The target was a CMP/dCMP-type deaminase domain-containing protein.

Target sequence: MSNENLIEKAKVIVKPKKMRHGFTTADCGCALITDKGNIYLGVSIDTSSSIGFDAEQSAIAAMVTAGEYKIKKIVAVLEDGTVLPPCGRCREFMYQIDKDNIDTDVIVEKDKIVKLKDLLPFPWDEYL

Starting nanobody, numbered sequentially along the chain: QVQLVESGGGLVQPGGSLRLSCAASGFNFDDYFMSWVRQAPGEGFEWVSSIFRDIPLGDGDSAKGRFTTSRDDAKNTLYLQMSNLQPEDTGVYYCATEELLGARVYMTSWGQGTQVTVSS

Here is the predicted structure of the unmutated complex.
Amino acid sequence: MSNENLIEKAKVIVKPKKMRHGFTTADCGCALITDKGNIYLGVSIDTSSSIGFDAEQSAIAAMVTAGEYKIKKIVAVLEDGTVLPPCGRCREFMYQIDKDNIDTDVIVEKDKIVKLKDLLPFPWDEYL
Amino acid sequence: QVQLVESGGGLVQPGGSLRLSCAASGFNFDDYFMSWVRQAPGEGFEWVSSIFRDIPLGDGDSAKGRFTTSRDDAKNTLYLQMSNLQPEDTGVYYCATEELLGARVYMTSWGQGTQVTVSS
């Protein structure tokens, strides 16, 4: 699966919708491919009260619902296709789902992939 | 009903070129991710390339810049231009569609395939 293919799948599901009080859903999209080759998608849910979900969290929830836990490659994009690296919460989330995700390929720019280990060099839960 | 018919395969010498076609019907061509996939004798399926609308979505490792995927919307036809073919490129080449069902992606329809044989 090429980076461009995964990016385009993430992009096609970006469909921003304004909600009450200026909350926005689906202004960021995520696509991930598992070690088994299955692809899961998710959109951002931007609300207040510390409830909101990043697009990566939505895609991972779909993956876990299907009984899969190991991510081979993941990307998140804005409506215009701009690639965004995962936030700190999403980096922790991927690792805490399965420790082998430290080797996940994370697309951080259109032409740049890094391993999760390079984005999470000191995982919090290994210091408990 | 989605129908995909591949053509343009054949016997070619190493270093040669072929252009595969995939005639599509029964769906809106613009709404689907389209892929070329191949199967060498005795092996599994290998992704070759994909396209969405007029945007090429890259090549698999085997292509290494030798294959170009394109489409003609007026003819509802997907093309794979193959150049500098080698014996390792021998196999059956399939055109396939991908569909998004909820939060998951599936490869849902396949053509019958067209044989490409690279041999001296």

All structures were modelled, and whether a mutation strengthened, weakened or preserved binding was computed, not measured.

## Design 1: positions 58, 98 and 104

The starting binder, the first reference, was mutated from G to I at position 58 (CDR2), and from E to Y at 98 and R to F at 104 (CDR3). G58 had grazed target S2, E98 had formed a salt bridge with target K9, and R104 had lain against target Y40 and hydrogen-bonded to N38.

These mutations likely made the binder much looser than the reference. No reliable pose emerged. Losing the charge pair and hydrogen bond may have contributed, but the effects could not be separated.

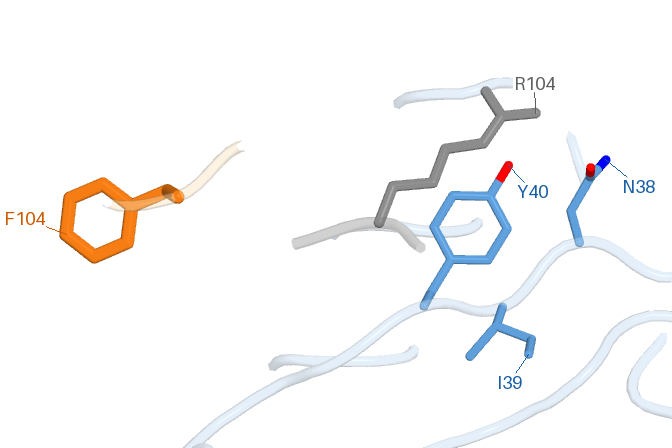
R to F at position 104, overlaid on the earlier pose near target N38, I39 and Y40, with the old side chain gray, the new one orange and target residues blue. Throughout, dashed lines are the polar contacts of just the one model drawn; some don't hold up in repeat predictions, and the text doesn't count them.

## Design 2: positions 33, 52 and 57

The binder received F to L at position 33 (CDR1), with F to A at 52 and L to S at 57 (CDR2). F33 had rested on target E8, K9 and V12, and F52 on V12. L57 had touched target E4, N5 and E8, and its backbone had hydrogen-bonded to S2.

This sequence was predicted to bind far more loosely than the reference and could not be placed with confidence. All three side chains shrank, plausibly removing nonpolar cover from the target's N-terminal helix.

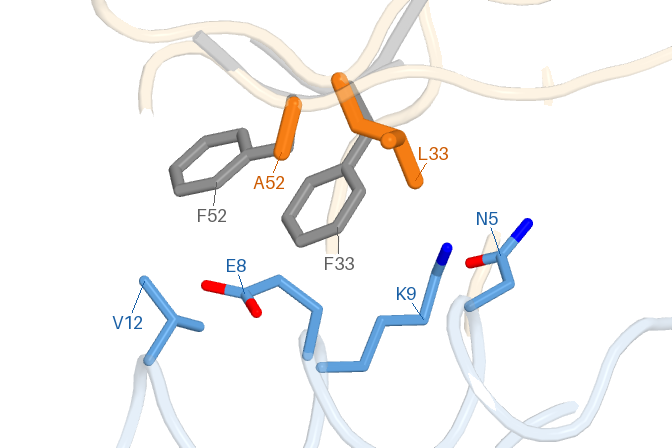
F to L at position 33 and F to A at 52, overlaid on the earlier pose near target N5, E8, K9 and V12.

## Design 3: positions 55, 106 and 107

The mutations were I to R at position 55 (CDR2), with Y to E at 106 and M to A at 107 (CDR3). I55 had only brushed target E8, and the other two had made no stable target contact.

The binder was predicted to outbind the reference and replaced it, carrying all three mutations forward. R55 formed a salt bridge with target E8, although it also approached the like-charged target K11. Binder E106 and A107 stayed out of steady contact. No single mutation could be credited.

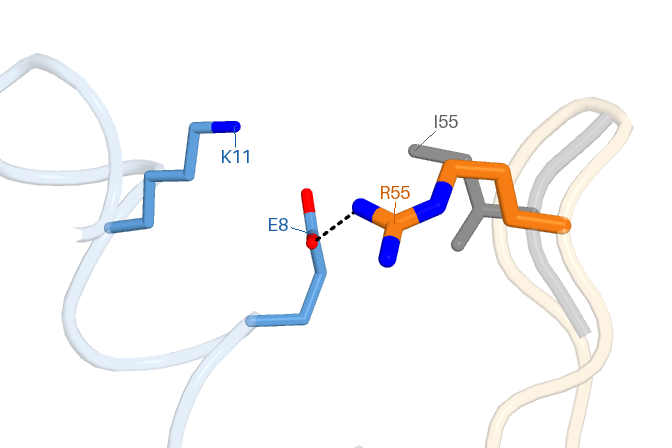
I to R at position 55, with target E8 and K11.

## Design 4: positions 58 and 100

G to Y at position 58 was combined with L to R at 100 (CDR3). Binder G58 had lightly touched target S2, while L100 had leaned on L41 in a target strand.

The pair likely made the binder far looser than the reference, and its placement was uncertain. A charged group may have suited the nonpolar L41 poorly, or tyrosine may have crowded the space glycine left open.

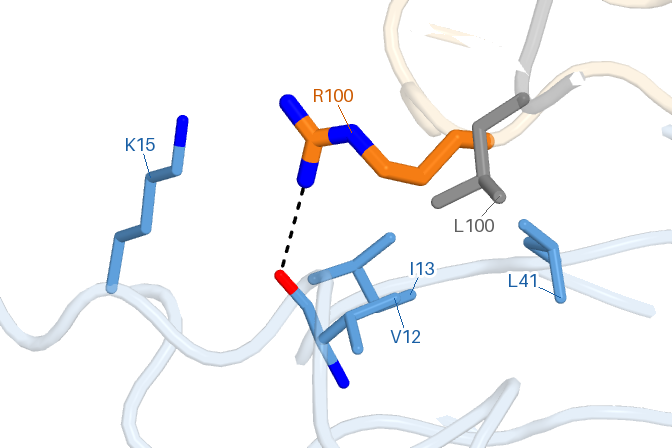
L to R at position 100, with target V12, I13, K15 and L41.

## Design 5: positions 103 and 106

CDR3 received A to S at position 103 and E to L at 106. A103 had shared a backbone hydrogen bond with target L41, whereas E106 had no lasting target contact.

The sequence was predicted to bind more loosely than the reference. Neither new residue held a steady contact, and binder R55 no longer lay close to target K11. Serine can form the same backbone bond as alanine, so its loss suggested a shifted loop, which either mutation could have caused.

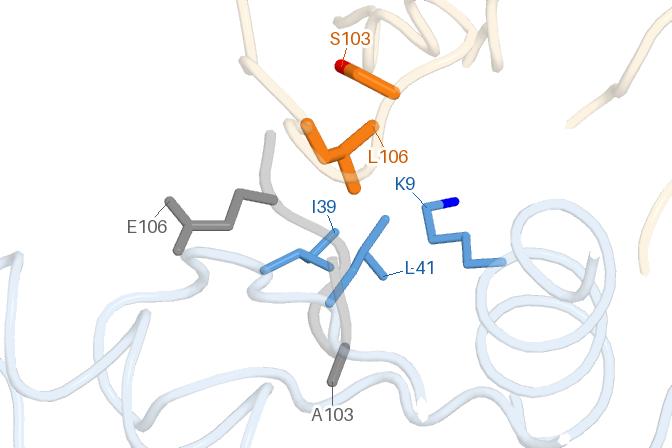
A to S at position 103 and E to L at 106, with the old binder overlaid on the new pose near target K9, I39 and L41.

## Design 6: positions 102 and 104

The mutations were G to R at position 102 and R to K at 104, both in CDR3. G102 had skimmed target L41, and R104 had rested against target Y40.

The binder was predicted to underperform the reference by a wide margin, with no dependable pose. The loop may have needed glycine's flexibility, or arginine's flat guanidinium group against the tyrosine ring.

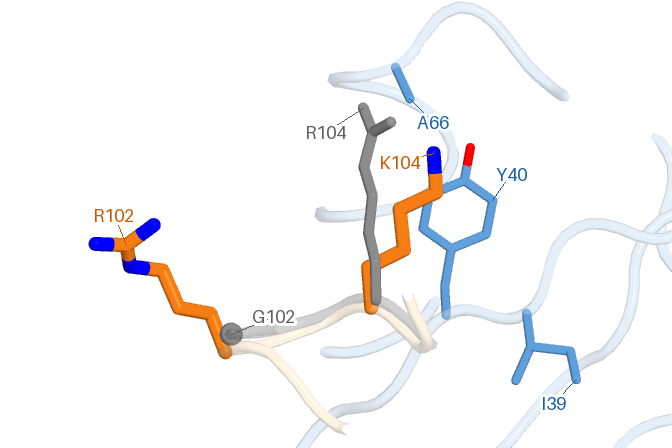
R to K at position 104 and G to R at 102, with target I39, Y40 and A66.

## Design 7: positions 33 and 50

F to Y at position 33 was paired with S to R at 50 (CDR2). Binder F33 had covered target E8, K9 and V12, and S50 had hydrogen-bonded to target N5.

The mutations likely left the binder much looser than the reference. The complex could not be modelled confidently. Both added bulk facing the target helix, where there may have been little room.

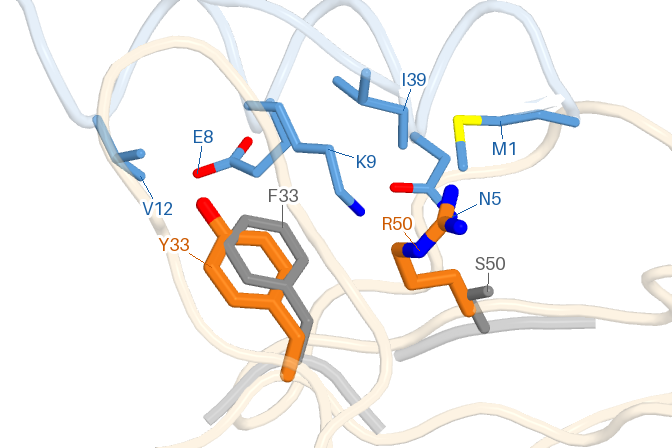
F to Y at position 33 and S to R at 50, overlaid on the earlier pose near target N5, E8, K9 and V12.

## Design 8: position 33

The only mutation was F to M at position 33, replacing the binder ring that lay across target E8, K9 and V12.

The sequence was predicted to bind far more loosely than the reference and had no reliable pose. Methionine is also nonpolar, so the ring's flat, rigid shape probably mattered.

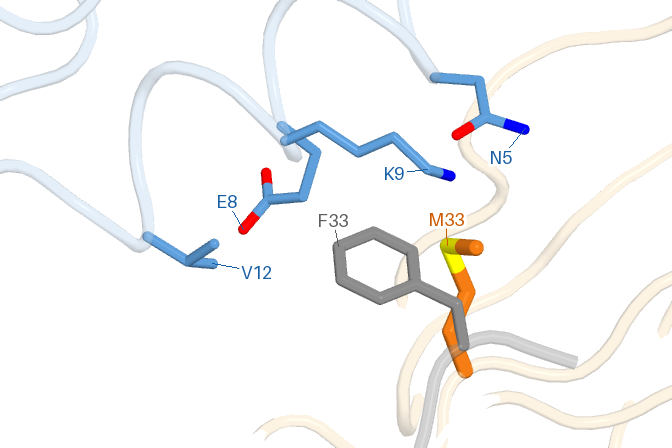
F to M at position 33, overlaid on the earlier pose near target N5, E8, K9 and V12.

## Design 9: position 55

The binder was mutated from R to N at position 55. R55 had paired with target E8 while sitting near target K11.

This binder roughly matched the reference in predicted binding and was not carried forward. N55 made only slight contact with E8. The salt bridge thus seemed to offer little net benefit, perhaps because repulsion from K11 offset it.

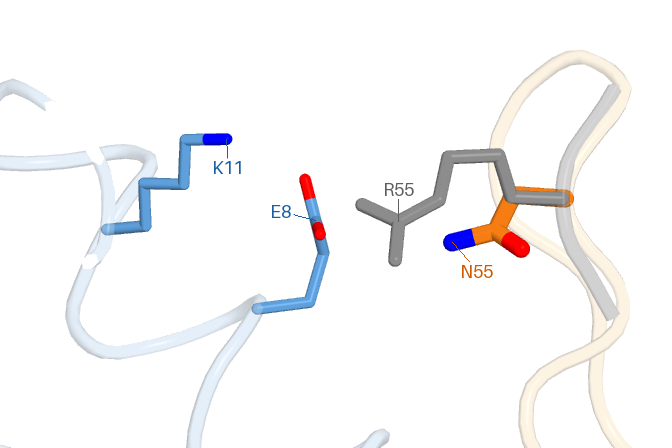
R to N at position 55, with target E8 and K11.

## Design 10: positions 52 and 100

F to D at position 52 accompanied L to I at 100. Binder F52 had contacted target E8 and V12, and L100 had contacted target L41.

The pair likely made the binder far looser than the reference, and no trustworthy pose was found. Aspartate would strip cover from V12 and bring negative charge near E8, although isoleucine's different branching could also have contributed.

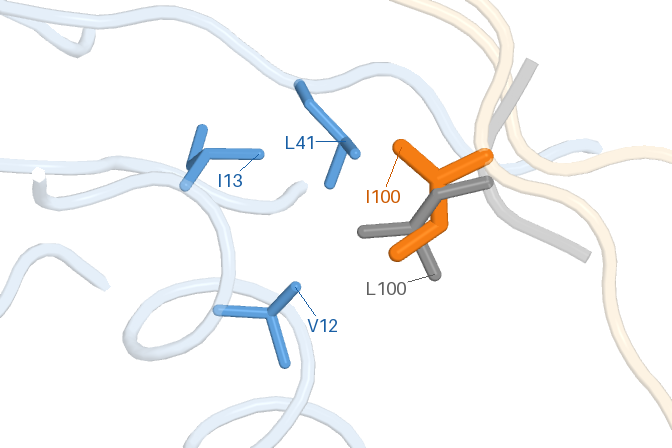
L to I at position 100, with target V12, I13 and L41.

## Design 11: positions 59 and 102

The mutations were D to R at position 59 (CDR2) and G to L at 102. The original residues had made marginal contact with target S2 and L41, respectively.

The sequence was predicted to bind much more loosely than the reference, with an uncertain placement. Such light contacts did not explain the drop. As in design 6, replacing G102 may have strained CDR3, but that change was not isolated.

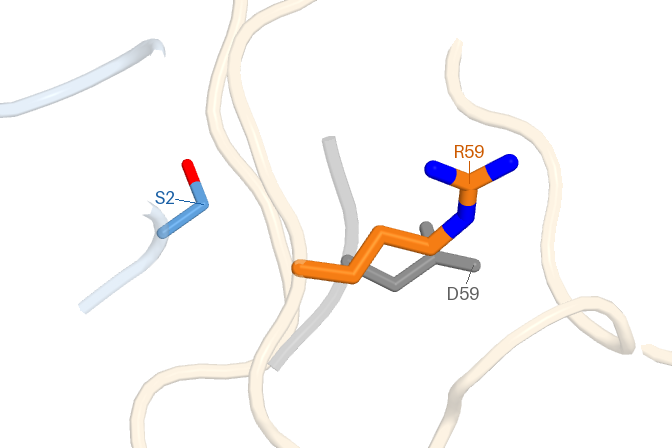
D to R at position 59, overlaid on the earlier pose near target S2.

## Design 12: position 50

S to G at position 50 removed the binder side chain that had hydrogen-bonded to target N5.

The binder was predicted to outbind the reference and took its place. G50 had no steady target contact, but framework W47 gained contacts with target E4 and N5. Binder R55 traded its E8 salt bridge for a hydrogen bond to the backbone of target K11. Removing the side chain probably let the helix settle against W47, outweighing the lost bond.

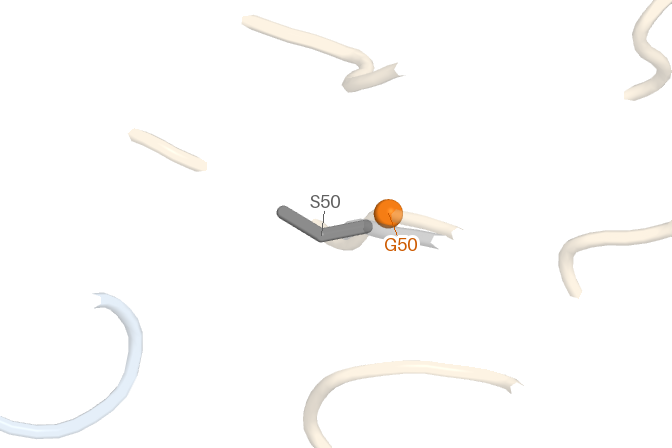
S to G at position 50, with the old binder overlaid on the new pose and no target residue near enough to draw.

## Design 13: position 33

The binder received F to S at position 33. In the new reference, F33 had lain against target K9 and V12.

The mutation likely made the binder much looser than the reference, leaving no credible pose. A small polar side chain presumably could not cover V12 or the hydrocarbon stem of K9.

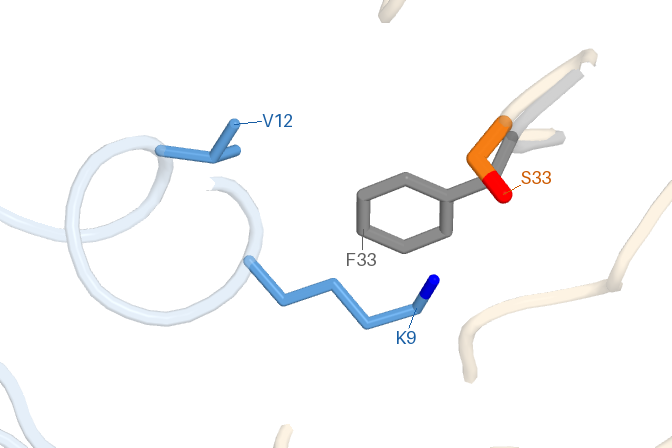
F to S at position 33, overlaid on the earlier pose near target K9 and V12.

## Design 14: position 100

L to K at position 100 replaced a binder residue that now only lightly touched target L41.

The sequence was predicted to bind far more loosely than the reference. K100 nevertheless lay against L41, and the hydrogen bond from binder R55 moved from the backbone of target K11 to that of V12. The contacts did not explain the loss, though holding a charge beside a nonpolar surface may have been costly.

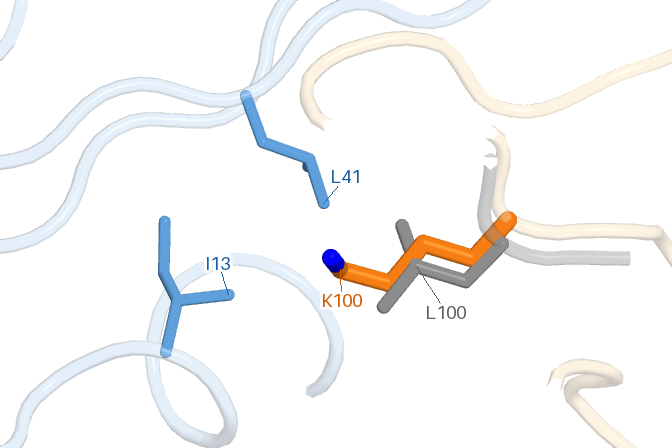
L to K at position 100, with target I13 and L41.

## Design 15: positions 103, 104 and 105

CDR3 received A to W at position 103, R to L at 104 and V to I at 105. A103 and V105 had made backbone hydrogen bonds with target L41 and I39, respectively, and V105 had touched both residues. R104 had contacted target Y40 and hydrogen-bonded to N38.

The binder was predicted to fall well short of the reference. Both backbone bonds survived, L104 still met Y40, and I105 also reached target K9, but the N38 bond disappeared. That loss or the added bulk at 103 and 105 may have been responsible.

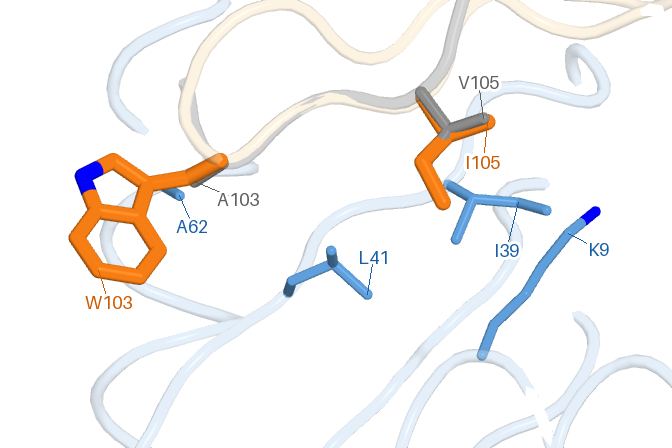
V to I at position 105 and A to W at 103, with target K9, I39, L41 and A62.

## Design 16: positions 33 and 52

F to M at position 33 was combined with F to Y at 52. Both binder rings had touched target V12, and F33 had also touched K9.

The pair likely made the binder much looser than the reference. Y52 kept the V12 contact, while M33 retained only K9. Together with design 8, this pointed toward methionine covering the helix poorly, leaving tyrosine's own effect unresolved.

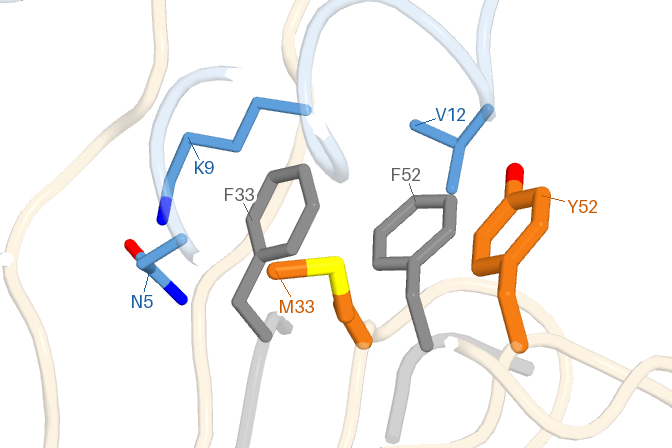
F to M at position 33 and F to Y at 52, with target N5, K9 and V12.

## Design 17: positions 57 and 108

The mutations were L to P at position 57 and T to S at 108 (CDR3). L57 had rested on target E8, and T108 had no consistent target contact.

The sequence was predicted to bind more tightly than the reference, and both mutations were kept. P57 only grazed E8, and S108 remained without steady contact. However, binder W47 now reached E8, and the backbone of binder G58 hydrogen-bonded to it. The bond from binder R55 moved from the backbone of target K11 to that of V14. Proline may have reshaped CDR2, although its effect was not separated from that of S108.

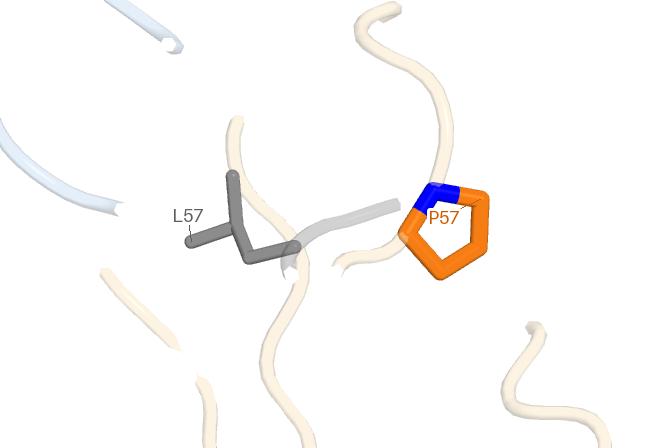
L to P at position 57, with the old binder overlaid on the new pose and no target residue near enough to draw.

## Overall result

Design 17 was the best, with far stronger predicted binding than the start and a moderately confident modelled interface. It carried G50, R55, P57, E106, A107 and S108.

Final sequence: QVQLVESGGGLVQPGGSLRLSCAASGFNFDDYFMSWVRQAPGEGFEWVSGIFRDRPPGDGDSAKGRFTTSRDDAKNTLYLQMSNLQPEDTGVYYCATEELLGARVEASSWGQGTQVTVSS

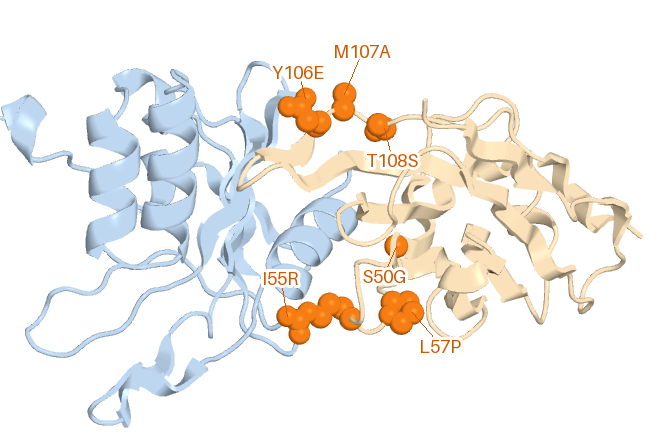
The final complex, with the target pale blue, the binder pale orange and side chains that differ from the start as orange spheres.

## What the predictions favored

On the target's N-terminal helix, the predictions favored aromatic cover: binder F33 over K9 and V12, F52 on V12, and W47 against E4, N5 and E8. Binder E98 supplied a negative partner for target K9. Glycine was preferred to serine at binder position 50, while 55 tolerated arginine or asparagine. The best design also had P57, with the neighboring G58 backbone bonded to target E8.

Along the target strand, the favored CDR3 kept backbone bonds from A103 to L41 and from V105 to I39. It placed nonpolar L100 and V105 against L41, and R104 against Y40 with a hydrogen bond to N38.

The predictions argued most directly against methionine or serine at binder position 33 and lysine at 100. Replacing F52, G58, E98, G102 or residues 103 to 105, or putting arginine at 50, also accompanied weaker predicted binding, but only in combination with other mutations.